# Mutational analysis of a minibinder against an ArsR family regulator

The target was an ArsR family transcriptional regulator from Staphylococcaceae. Its binding site combined a helical surface, carrying both nonpolar and polar side chains, with neighbouring strands and a loop bearing lysines.

Target sequence: MEIKTCDIESVDADKVSRVKESMDADAVGKVAAIFKALGEVNRTRIVKALSLEESLCVCDIATIIDATIATTSHHLRSLHGQGIIKSRKEGKMVYYSLDDDHIRQIVSMAFLHQEELTDHDE

Starting sequence of the 68-residue minibinder: GESLLERAERLYRRMQRLAEDVDDDDEALDEFKEAFDETVDIVFAAGSPAFDEVERQINELYLDVVRR

Backbone model:
């Protein structure tokens, strides 16, 4: 059997054209970078902690995620470079917070979605 | 030339010198944090137990500085 369902004649050209016209390639790339930055266990722990408190210093974060200052700082710089978190200095300490409410909502929805999957098994 | 481990150890000694001035000199504090960040980059790039001692050293020194 050599019938293929995804050749040119099987494509809904109007739907494909509408989606392509709405696709912002630069925005897709930037959004993918955000998800890539969040796709690591320690960085997920960090953004979860920052979703629960308005701001935390590097020492608090290291304690929360049970990691060294060096490991914690490495991940914080990665998240900061992607615009996921922001920082401010107070004396010798640096405090971090989520960059905006959109990041908080993404993290919260991911944890809520995971909880719904677990509840299905009950 | 200088190995990565030798560079990390040199950066740690620079952090030790800068730590004497961080209470009175904002530029010393900025340079201290830059040296810390560079050492962290070396430790992660190397990914080797050979760097465990220098990592421990910079963590202890960083905590000492920020808690003053």
């Amino acid at each position: 059997m050599e019938i293929k369902t995804c050749d040119i004649e099987s494509v809904d050209a109007d739907k494909v054209s509408r989606v392509k016209e709405s696709m912002d390639a630069d925005a897709v790339g930037k959004v993918a970078a955000i998800f890539k930055a969040l796709g690591e266990v320690n960085r997920t722990r960090i953004v979860k902690a920052l979703s629960l408190e308005e701001s935390l210093c590097v020492c608090d974060i290291a304690t929360i995620i049970d990691a060294t200052i060096a490991t914690t700082s490495h991940h914080l710089r990665s998240l900061h470079g992607q615009g996921i978190i922001k920082s401010r200095k107070e004396g010798k300490m640096v405090y971090y917070s989520l960059d905006d409410d959109h990041i908080r909502q993404i993290v919260s929805m991911a944890f809520l979605h995971q909880e719904e999957l677990t509840d299905h098994d009950e | 030339g200088e190995s990565l481990l030798e560079r990390a150890e040199r950066l740690y000694r620079r952090m030790q010198r800068l730590a004497e001035d961080v209470d009175d000199d904002d530029e010393a504090l900025d340079e201290f944090k830059e040296a810390f960040d560079e050492t962290v980059d070396i430790v992660f790039a190397a990914g080797s137990p050979a760097f465990d001692e220098v990592e421990r050293q910079i963590n202890e020194l960083y905590l000492d500085v920020v808690r003053r």

In the starting model, Phe36, Val40 and Phe44 of the binder's second helix lay along the target helix running from Ile69 to Arg77, while binder Asp37 and Asp41 formed salt bridges with that arginine. From the binder's third helix, Tyr62 reached target Val58 and Ile69, and several other binder residues gathered around target Lys92.

All structures and effects described here were computed rather than measured, with each design judged at its predicted interface. Mutations were made only in the binder, always on the running best.

## 1. p.Asp41Trp and p.Phe44Thr

With p.Asp41Trp and p.Phe44Thr, predicted affinity decreased sharply from that of the starting design. Binder Asp41 had paired with target Arg77, and Phe44 had rested against target Thr71 and His74. The variant could not be placed reliably, plausibly because it lost both a complementary charge and an aromatic contact.

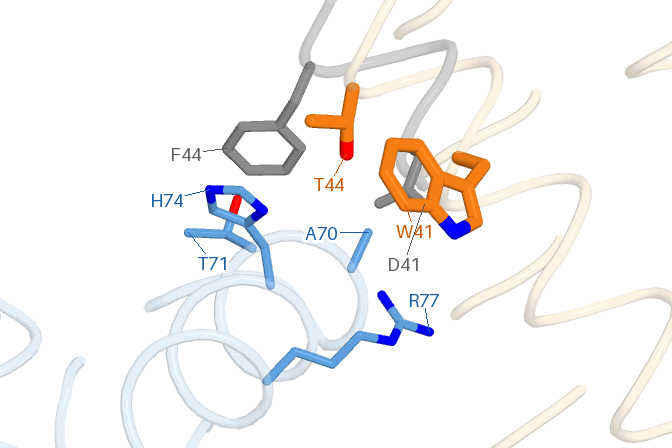
Mutations p.Asp41Trp and p.Phe44Thr near target Thr71, His74 and Arg77, with old side chains in gray, new ones in orange and target residues in blue. These views use one predicted model apiece and draw its polar contacts as dashes; the text counts only contacts that most of the models share.

## 2. p.Lys33His and p.Asp37Leu

The design carrying p.Lys33His and p.Asp37Leu was predicted to bind more tightly and became the running best. In the binder's second helix, His33 kept the lysine's hydrogen bond to the backbone of target Lys92 and added packing against target Val94. Binder Leu37 gave up a salt bridge but still lay against target Arg77, which retained its ionic partner, binder Asp41, and now packed against it too. Binder Phe36 and Phe44 also gained contact with target Ser73 and Ala70, respectively. Broader packing may have outweighed the lost charge pair, although neither mutation was tested alone.

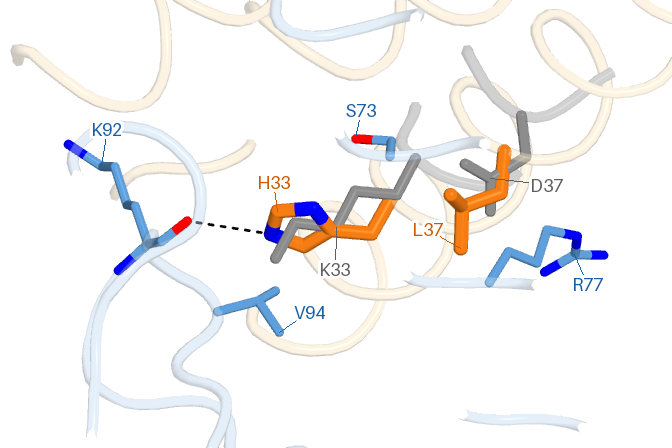
Mutations p.Lys33His and p.Asp37Leu with target Ser73, Arg77, Lys92 and Val94.

## 3. p.Glu9Gln and p.Val66Pro

After p.Glu9Gln and p.Val66Pro, the modelled interaction got weaker, and design 2 remained the running best. Binder position 9 made no steady target contact in either form. Val66, late in the third helix, had packed against target Met93, whereas proline only grazed target Lys92. New backbone hydrogen bonds appeared elsewhere, but binder His33 lost its hold on target Lys92 and Val94. Proline lacks the amide hydrogen that helices use and may have disturbed this end of the interface.

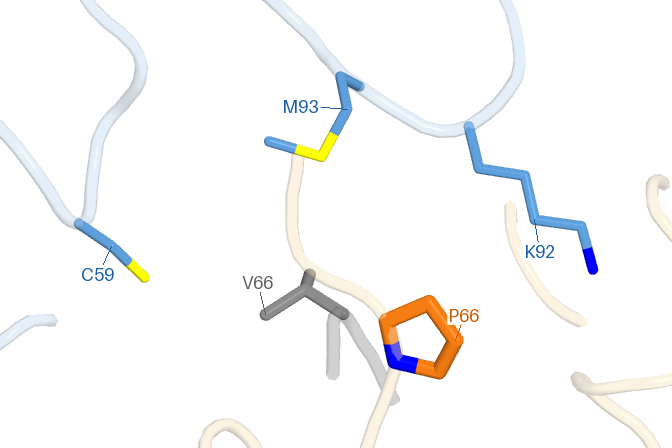
Mutation p.Val66Pro beside target Cys59, Lys92 and Met93.

## 4. p.Asp23Glu, p.Phe36Ala, p.Tyr62Phe and p.Val65Ile

The combination of p.Asp23Glu, p.Phe36Ala, p.Tyr62Phe and p.Val65Ile was predicted to be strongly deleterious and was discarded. Binder Phe36 and Tyr62 had both contacted target Ile69, while Asp23 had formed a salt bridge with target Lys92, which binder Val65 only brushed. No dependable complex emerged. Removing the ring at position 36 was the most drastic chemical change, but its effect was not isolated.

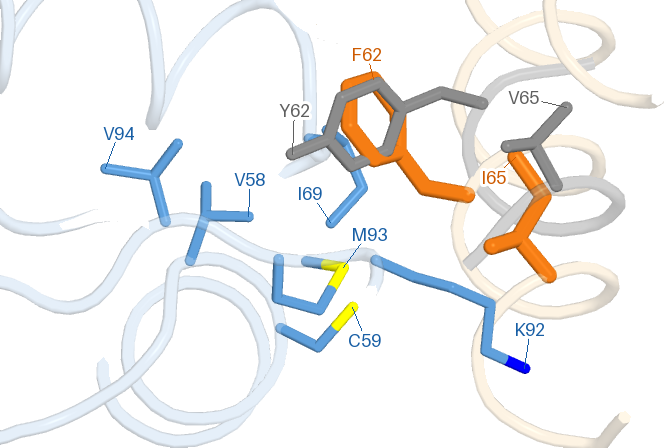
Mutations p.Tyr62Phe and p.Val65Ile among target Val58, Ile69, Lys92 and Met93.

## 5. p.Phe36Arg and p.Arg68Phe

The design with p.Phe36Arg and p.Arg68Phe greatly underperformed the running best in silico. Binder Phe36 had covered target Ile69 and Ser73, and the binder's terminal Arg68 had met target Lys92 through packing and a backbone hydrogen bond. The new binding geometry was uncertain, but a positive charge at position 36 was probably ill suited to a largely nonpolar patch.

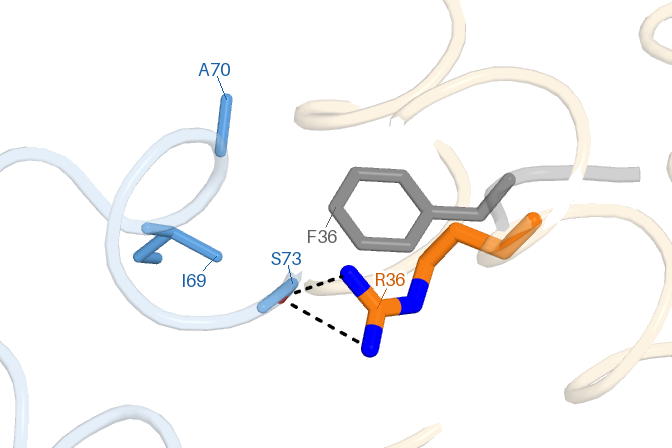
Mutation p.Phe36Arg with target Ile69, Ala70 and Ser73.

## 6. p.Asp23Glu and p.Tyr62Asp

Introducing p.Asp23Glu and p.Tyr62Asp greatly decreased predicted affinity, so neither was kept. The model offered no trustworthy arrangement of the chains. Glutamate preserved the loop charge that had paired with target Lys92, making position 62 the likelier cause: a short carboxylate replaced the ring that had lain against hydrophobic target Val58 and Ile69.

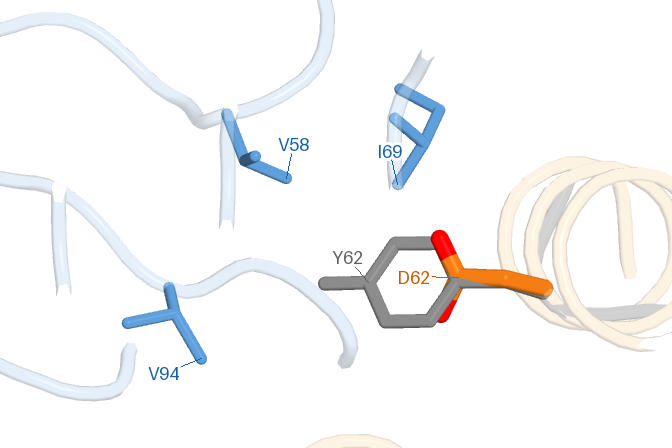
Mutation p.Tyr62Asp near target Val58, Ile69 and Val94.

## 7. p.Phe36Val and p.Asp41Glu

A design bearing p.Phe36Val and p.Asp41Glu was predicted to bind much more weakly than design 2. Both mutations preserved broad chemical character, yet the binder found no reliable placement. Valine may have been too short to cover target Ile69 and Ser73, and the longer glutamate may have fitted less well against target Arg77.

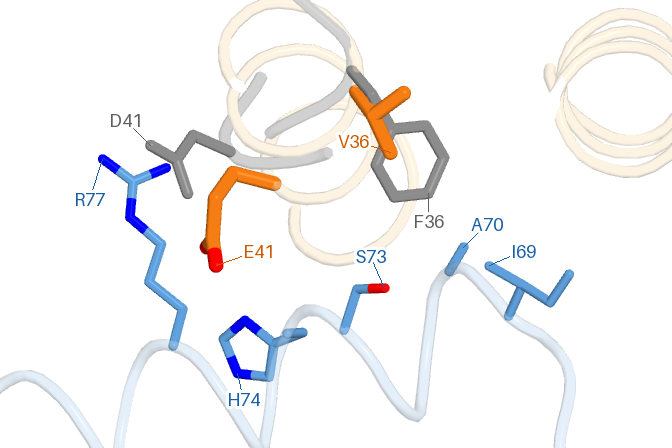
Mutations p.Phe36Val and p.Asp41Glu alongside target Ile69, Ser73 and Arg77.

## 8. p.Asp41Tyr and p.Asn59Val

With p.Asp41Tyr and p.Asn59Val, the modelled interaction became far weaker, leaving the running best unchanged. Binder Tyr41 still touched target Arg77 but could not form a salt bridge. Binder Val59 packed against target Ile69, whereas asparagine had hydrogen-bonded to the backbone of target Ala70. Binder Phe36, Leu37 and Phe44 each lost packing as well. New contacts with target Lys89 apparently did not make up for these losses.

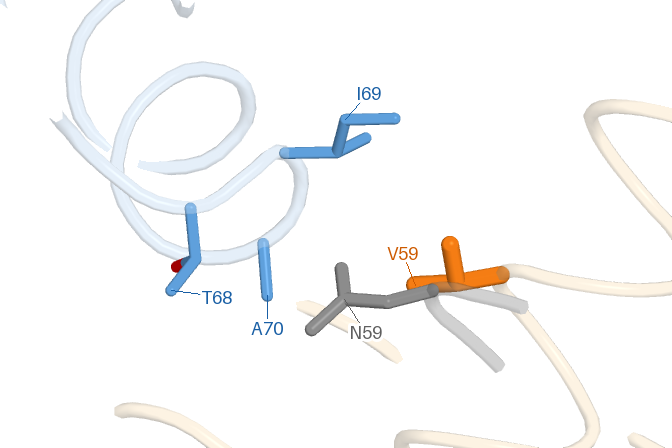
Mutation p.Asn59Val beside target Thr68, Ile69 and Ala70.

## 9. p.Leu4Glu, p.Val22Ala, p.Thr39Ile and p.Asn59Asp

Together, p.Leu4Glu, p.Val22Ala, p.Thr39Ile and p.Asn59Asp increased predicted affinity, and all were carried forward. Of the new residues, only Asp59 steadily contacted the target. It kept the hydrogen bond to the backbone of target Ala70, added one to that of Ile69, and packed against target Thr68 and Ile69. Binder Val65 also gained a backbone hydrogen bond to target Lys92.

Target Ile69 and Ala70 begin a helix, where exposed backbone amides generally favor a negatively charged acceptor. Capping of this helix by aspartate was therefore a plausible explanation, although the other mutations could have contributed indirectly.

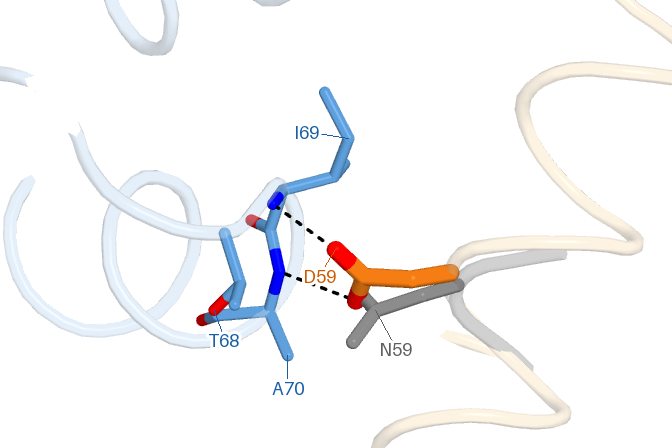
Mutation p.Asn59Asp beside target Thr68, Ile69 and Ala70.

## 10. p.Val43Ala and p.Glu55Leu

The pair p.Val43Ala and p.Glu55Leu was predicted to be beneficial, and this design replaced design 9 as the running best. Binder position 43 had no steady target contact before or after, and Leu55 only skimmed target Ala70, against which glutamate had packed. Meanwhile, binder Phe36 exchanged its contact with target Ser73 for one with Ala70. These small shifts did not clearly explain the gain.

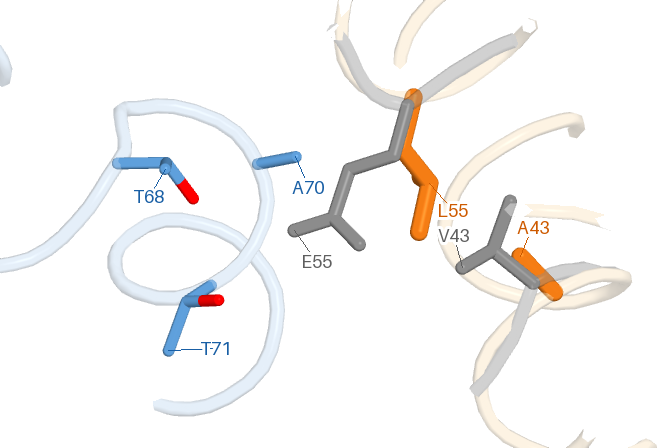
Mutations p.Val43Ala and p.Glu55Leu with target Thr68, Ala70 and Thr71.

## 11. p.Ser48Asp and p.Glu60Ala

Mutations p.Ser48Asp and p.Glu60Ala were predicted to be roughly neutral together and were not retained. Consistent with this, neither the loop position 48 nor position 60 in the third helix steadily engaged the target in either design.

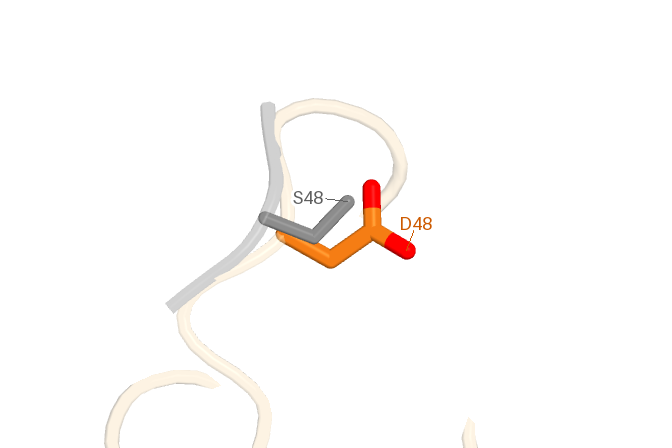
Mutation p.Ser48Asp, with no target residue near enough to be drawn.

## 12. p.Asp41Glu and p.Phe44Gly

Following p.Asp41Glu and p.Phe44Gly, predicted affinity decreased steeply relative to design 10. Binder Glu41 maintained the salt bridge to target Arg77 but no longer packed against it. Binder Phe44 had spanned target Ala70, Thr71 and His74, whereas glycine scarcely reached the histidine. Loss of the ring, together with glycine's low helix propensity, probably contributed.

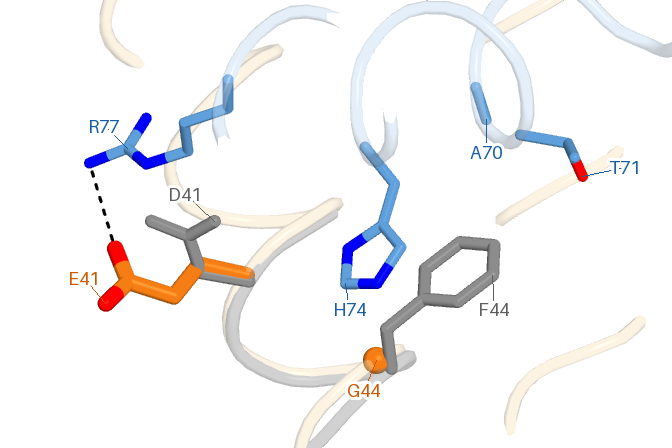
Mutations p.Asp41Glu and p.Phe44Gly near target Ala70, Thr71, His74 and Arg77.

## 13. p.Asp23Ala, p.Phe44Leu, p.Asp59Ile and p.Tyr62Met

The design combining p.Asp23Ala, p.Phe44Leu, p.Asp59Ile and p.Tyr62Met underperformed by a wide margin in silico and was set aside. It removed the carboxylates that had engaged target Lys92 and the backbone of Ile69 and Ala70, along with the rings that had met target His74 and Val58. With so many changes and no credible bound structure, the loss could not be apportioned.

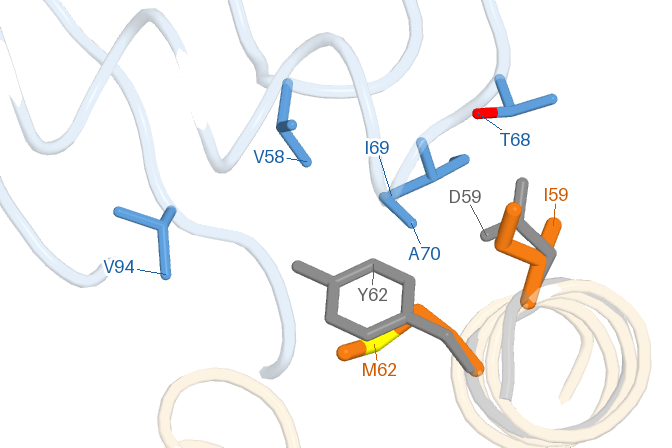
Mutations p.Asp59Ile and p.Tyr62Met, with the variant overlaid on the earlier design's pose, near target Val58, Thr68, Ile69 and Ala70.

## 14. p.Leu37Trp and p.Asp59Met

With p.Leu37Trp and p.Asp59Met, the binder was predicted to bind far more weakly, and design 10 stayed the running best. Tryptophan lay against target Arg77, as leucine had. Methionine contacted target Thr68, Ile69 and Ala70 but made none of aspartate's hydrogen bonds, and binder Phe36 lost contact with target Ala70. As in design 8, packing at position 59 seemed a poor substitute for hydrogen bonding, though the bulky tryptophan may also have mattered.

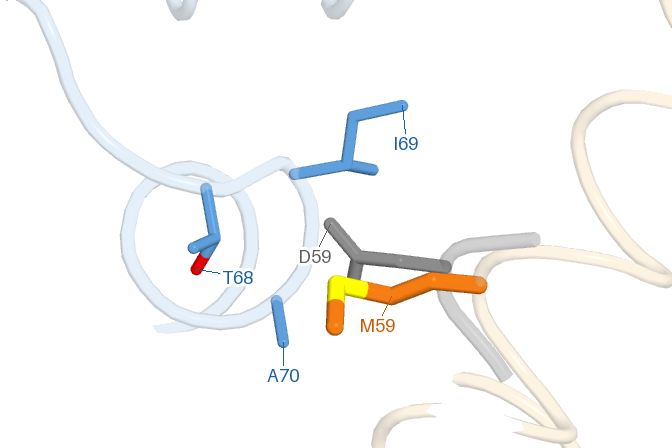
Mutation p.Asp59Met with target Thr68, Ile69 and Ala70.

## 15. p.Leu29Tyr, p.His33Lys, p.Tyr62Phe and p.Arg68Leu

Combining p.Leu29Tyr, p.His33Lys, p.Tyr62Phe and p.Arg68Leu made the modelled interaction much weaker, and none was kept. Binder Tyr29 added a hydrogen bond to the backbone of target Lys92, and Phe62 preserved the packing against target Val58 and Ile69. However, binder Lys33 lost histidine's contacts with target Lys92 and Val94 and sat near the similarly charged target Lys89. Binder Leu68 also lost arginine's backbone hydrogen bond to target Lys92. Repulsion and lost contacts around this loop were likely contributors.

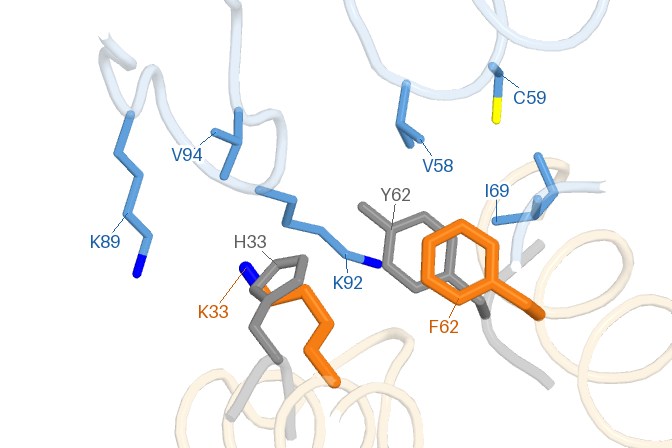
Mutations p.His33Lys and p.Tyr62Phe among target Val58, Ile69, Lys89, Lys92 and Val94.

## 16. p.Glu4Leu and p.Asp59Asn

The reversions p.Glu4Leu and p.Asp59Asn decreased predicted affinity and were not adopted. Binder position 4 again made no steady target contact. Asn59 retained the hydrogen bond to the backbone of target Ala70 but lost the bond to Ile69 and the adjacent packing. This supported the capping interpretation of design 9, without excluding an indirect effect of position 4.

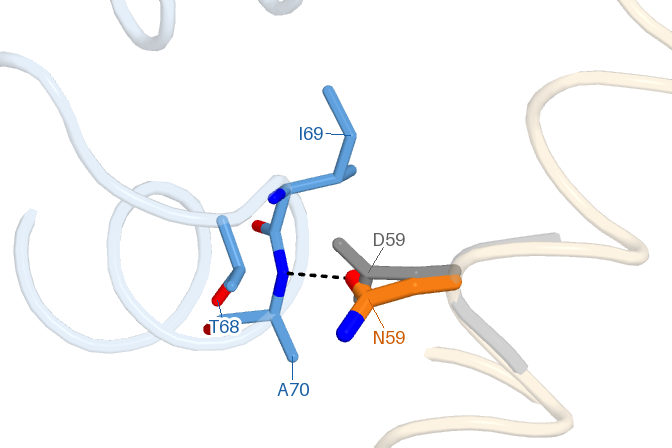
Mutation p.Asp59Asn near target Thr68, Ile69 and Ala70.

## 17. p.Phe36Glu and p.Phe44Ser

Jointly, p.Phe36Glu and p.Phe44Ser were predicted to be highly deleterious and were rejected. Between them, the phenylalanines had covered target Ile69, Ala70, Thr71 and His74. Their polar replacements yielded no convincing complex, presumably because the second helix had lost much of its hydrophobic binding face.

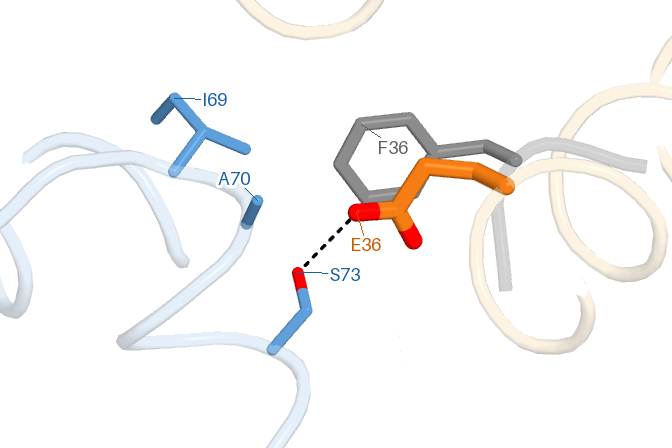
Mutation p.Phe36Glu beside target Ile69, Ala70 and Ser73.

## The resulting design and the target's preferences

Design 10 was the best overall and was predicted to bind far more tightly than the starting minibinder. It accumulated p.Lys33His and p.Asp37Leu, then p.Leu4Glu, p.Val22Ala, p.Thr39Ile and p.Asn59Asp, and lastly p.Val43Ala and p.Glu55Leu.

Final sequence: GESELERAERLYRRMQRLAEDADDDDEALDEFHEAFLEIVDIAFAAGSPAFDEVLRQIDELYLDVVRR

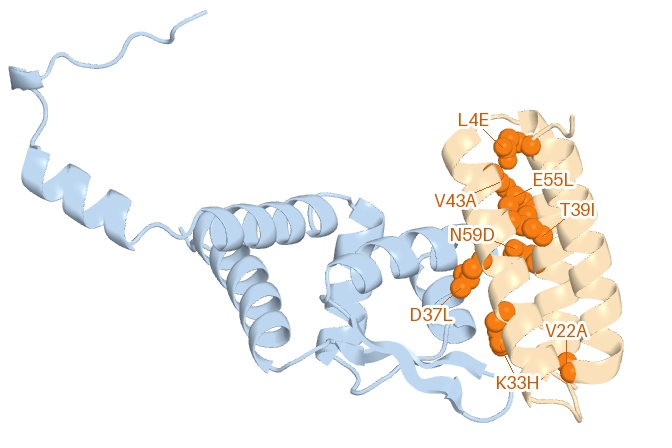
The final complex, with the target in pale blue, the binder in pale orange and side chains that differ from the start as orange spheres.

Because mutations were always tested in groups, preferences at single positions remained inferences. The predictions favored a hydrophobic binder face, with aromatic Phe36 and Phe44 flanking Val40 along the target helix, and Tyr62 against target Val58 and Ile69. They also favored two short acidic side chains on the binder: Asp41 paired with target Arg77, and Asp59 accepting hydrogen bonds from the backbone of target Ile69 and Ala70. Leucine was accommodated at position 37. Towards the target's strands and loop, the preferred design placed His33 against target Val94 and kept Asp23 and Asp30 opposite target Lys92 and Lys89, respectively.

The predictions disfavored designs that replaced the aromatic rings with smaller or charged side chains, lengthened or neutralized Asp41, or made position 59 hydrophobic. Designs with proline at position 66, or with lysine restored at position 33 near the target's own positive charges, were likewise predicted to bind more weakly.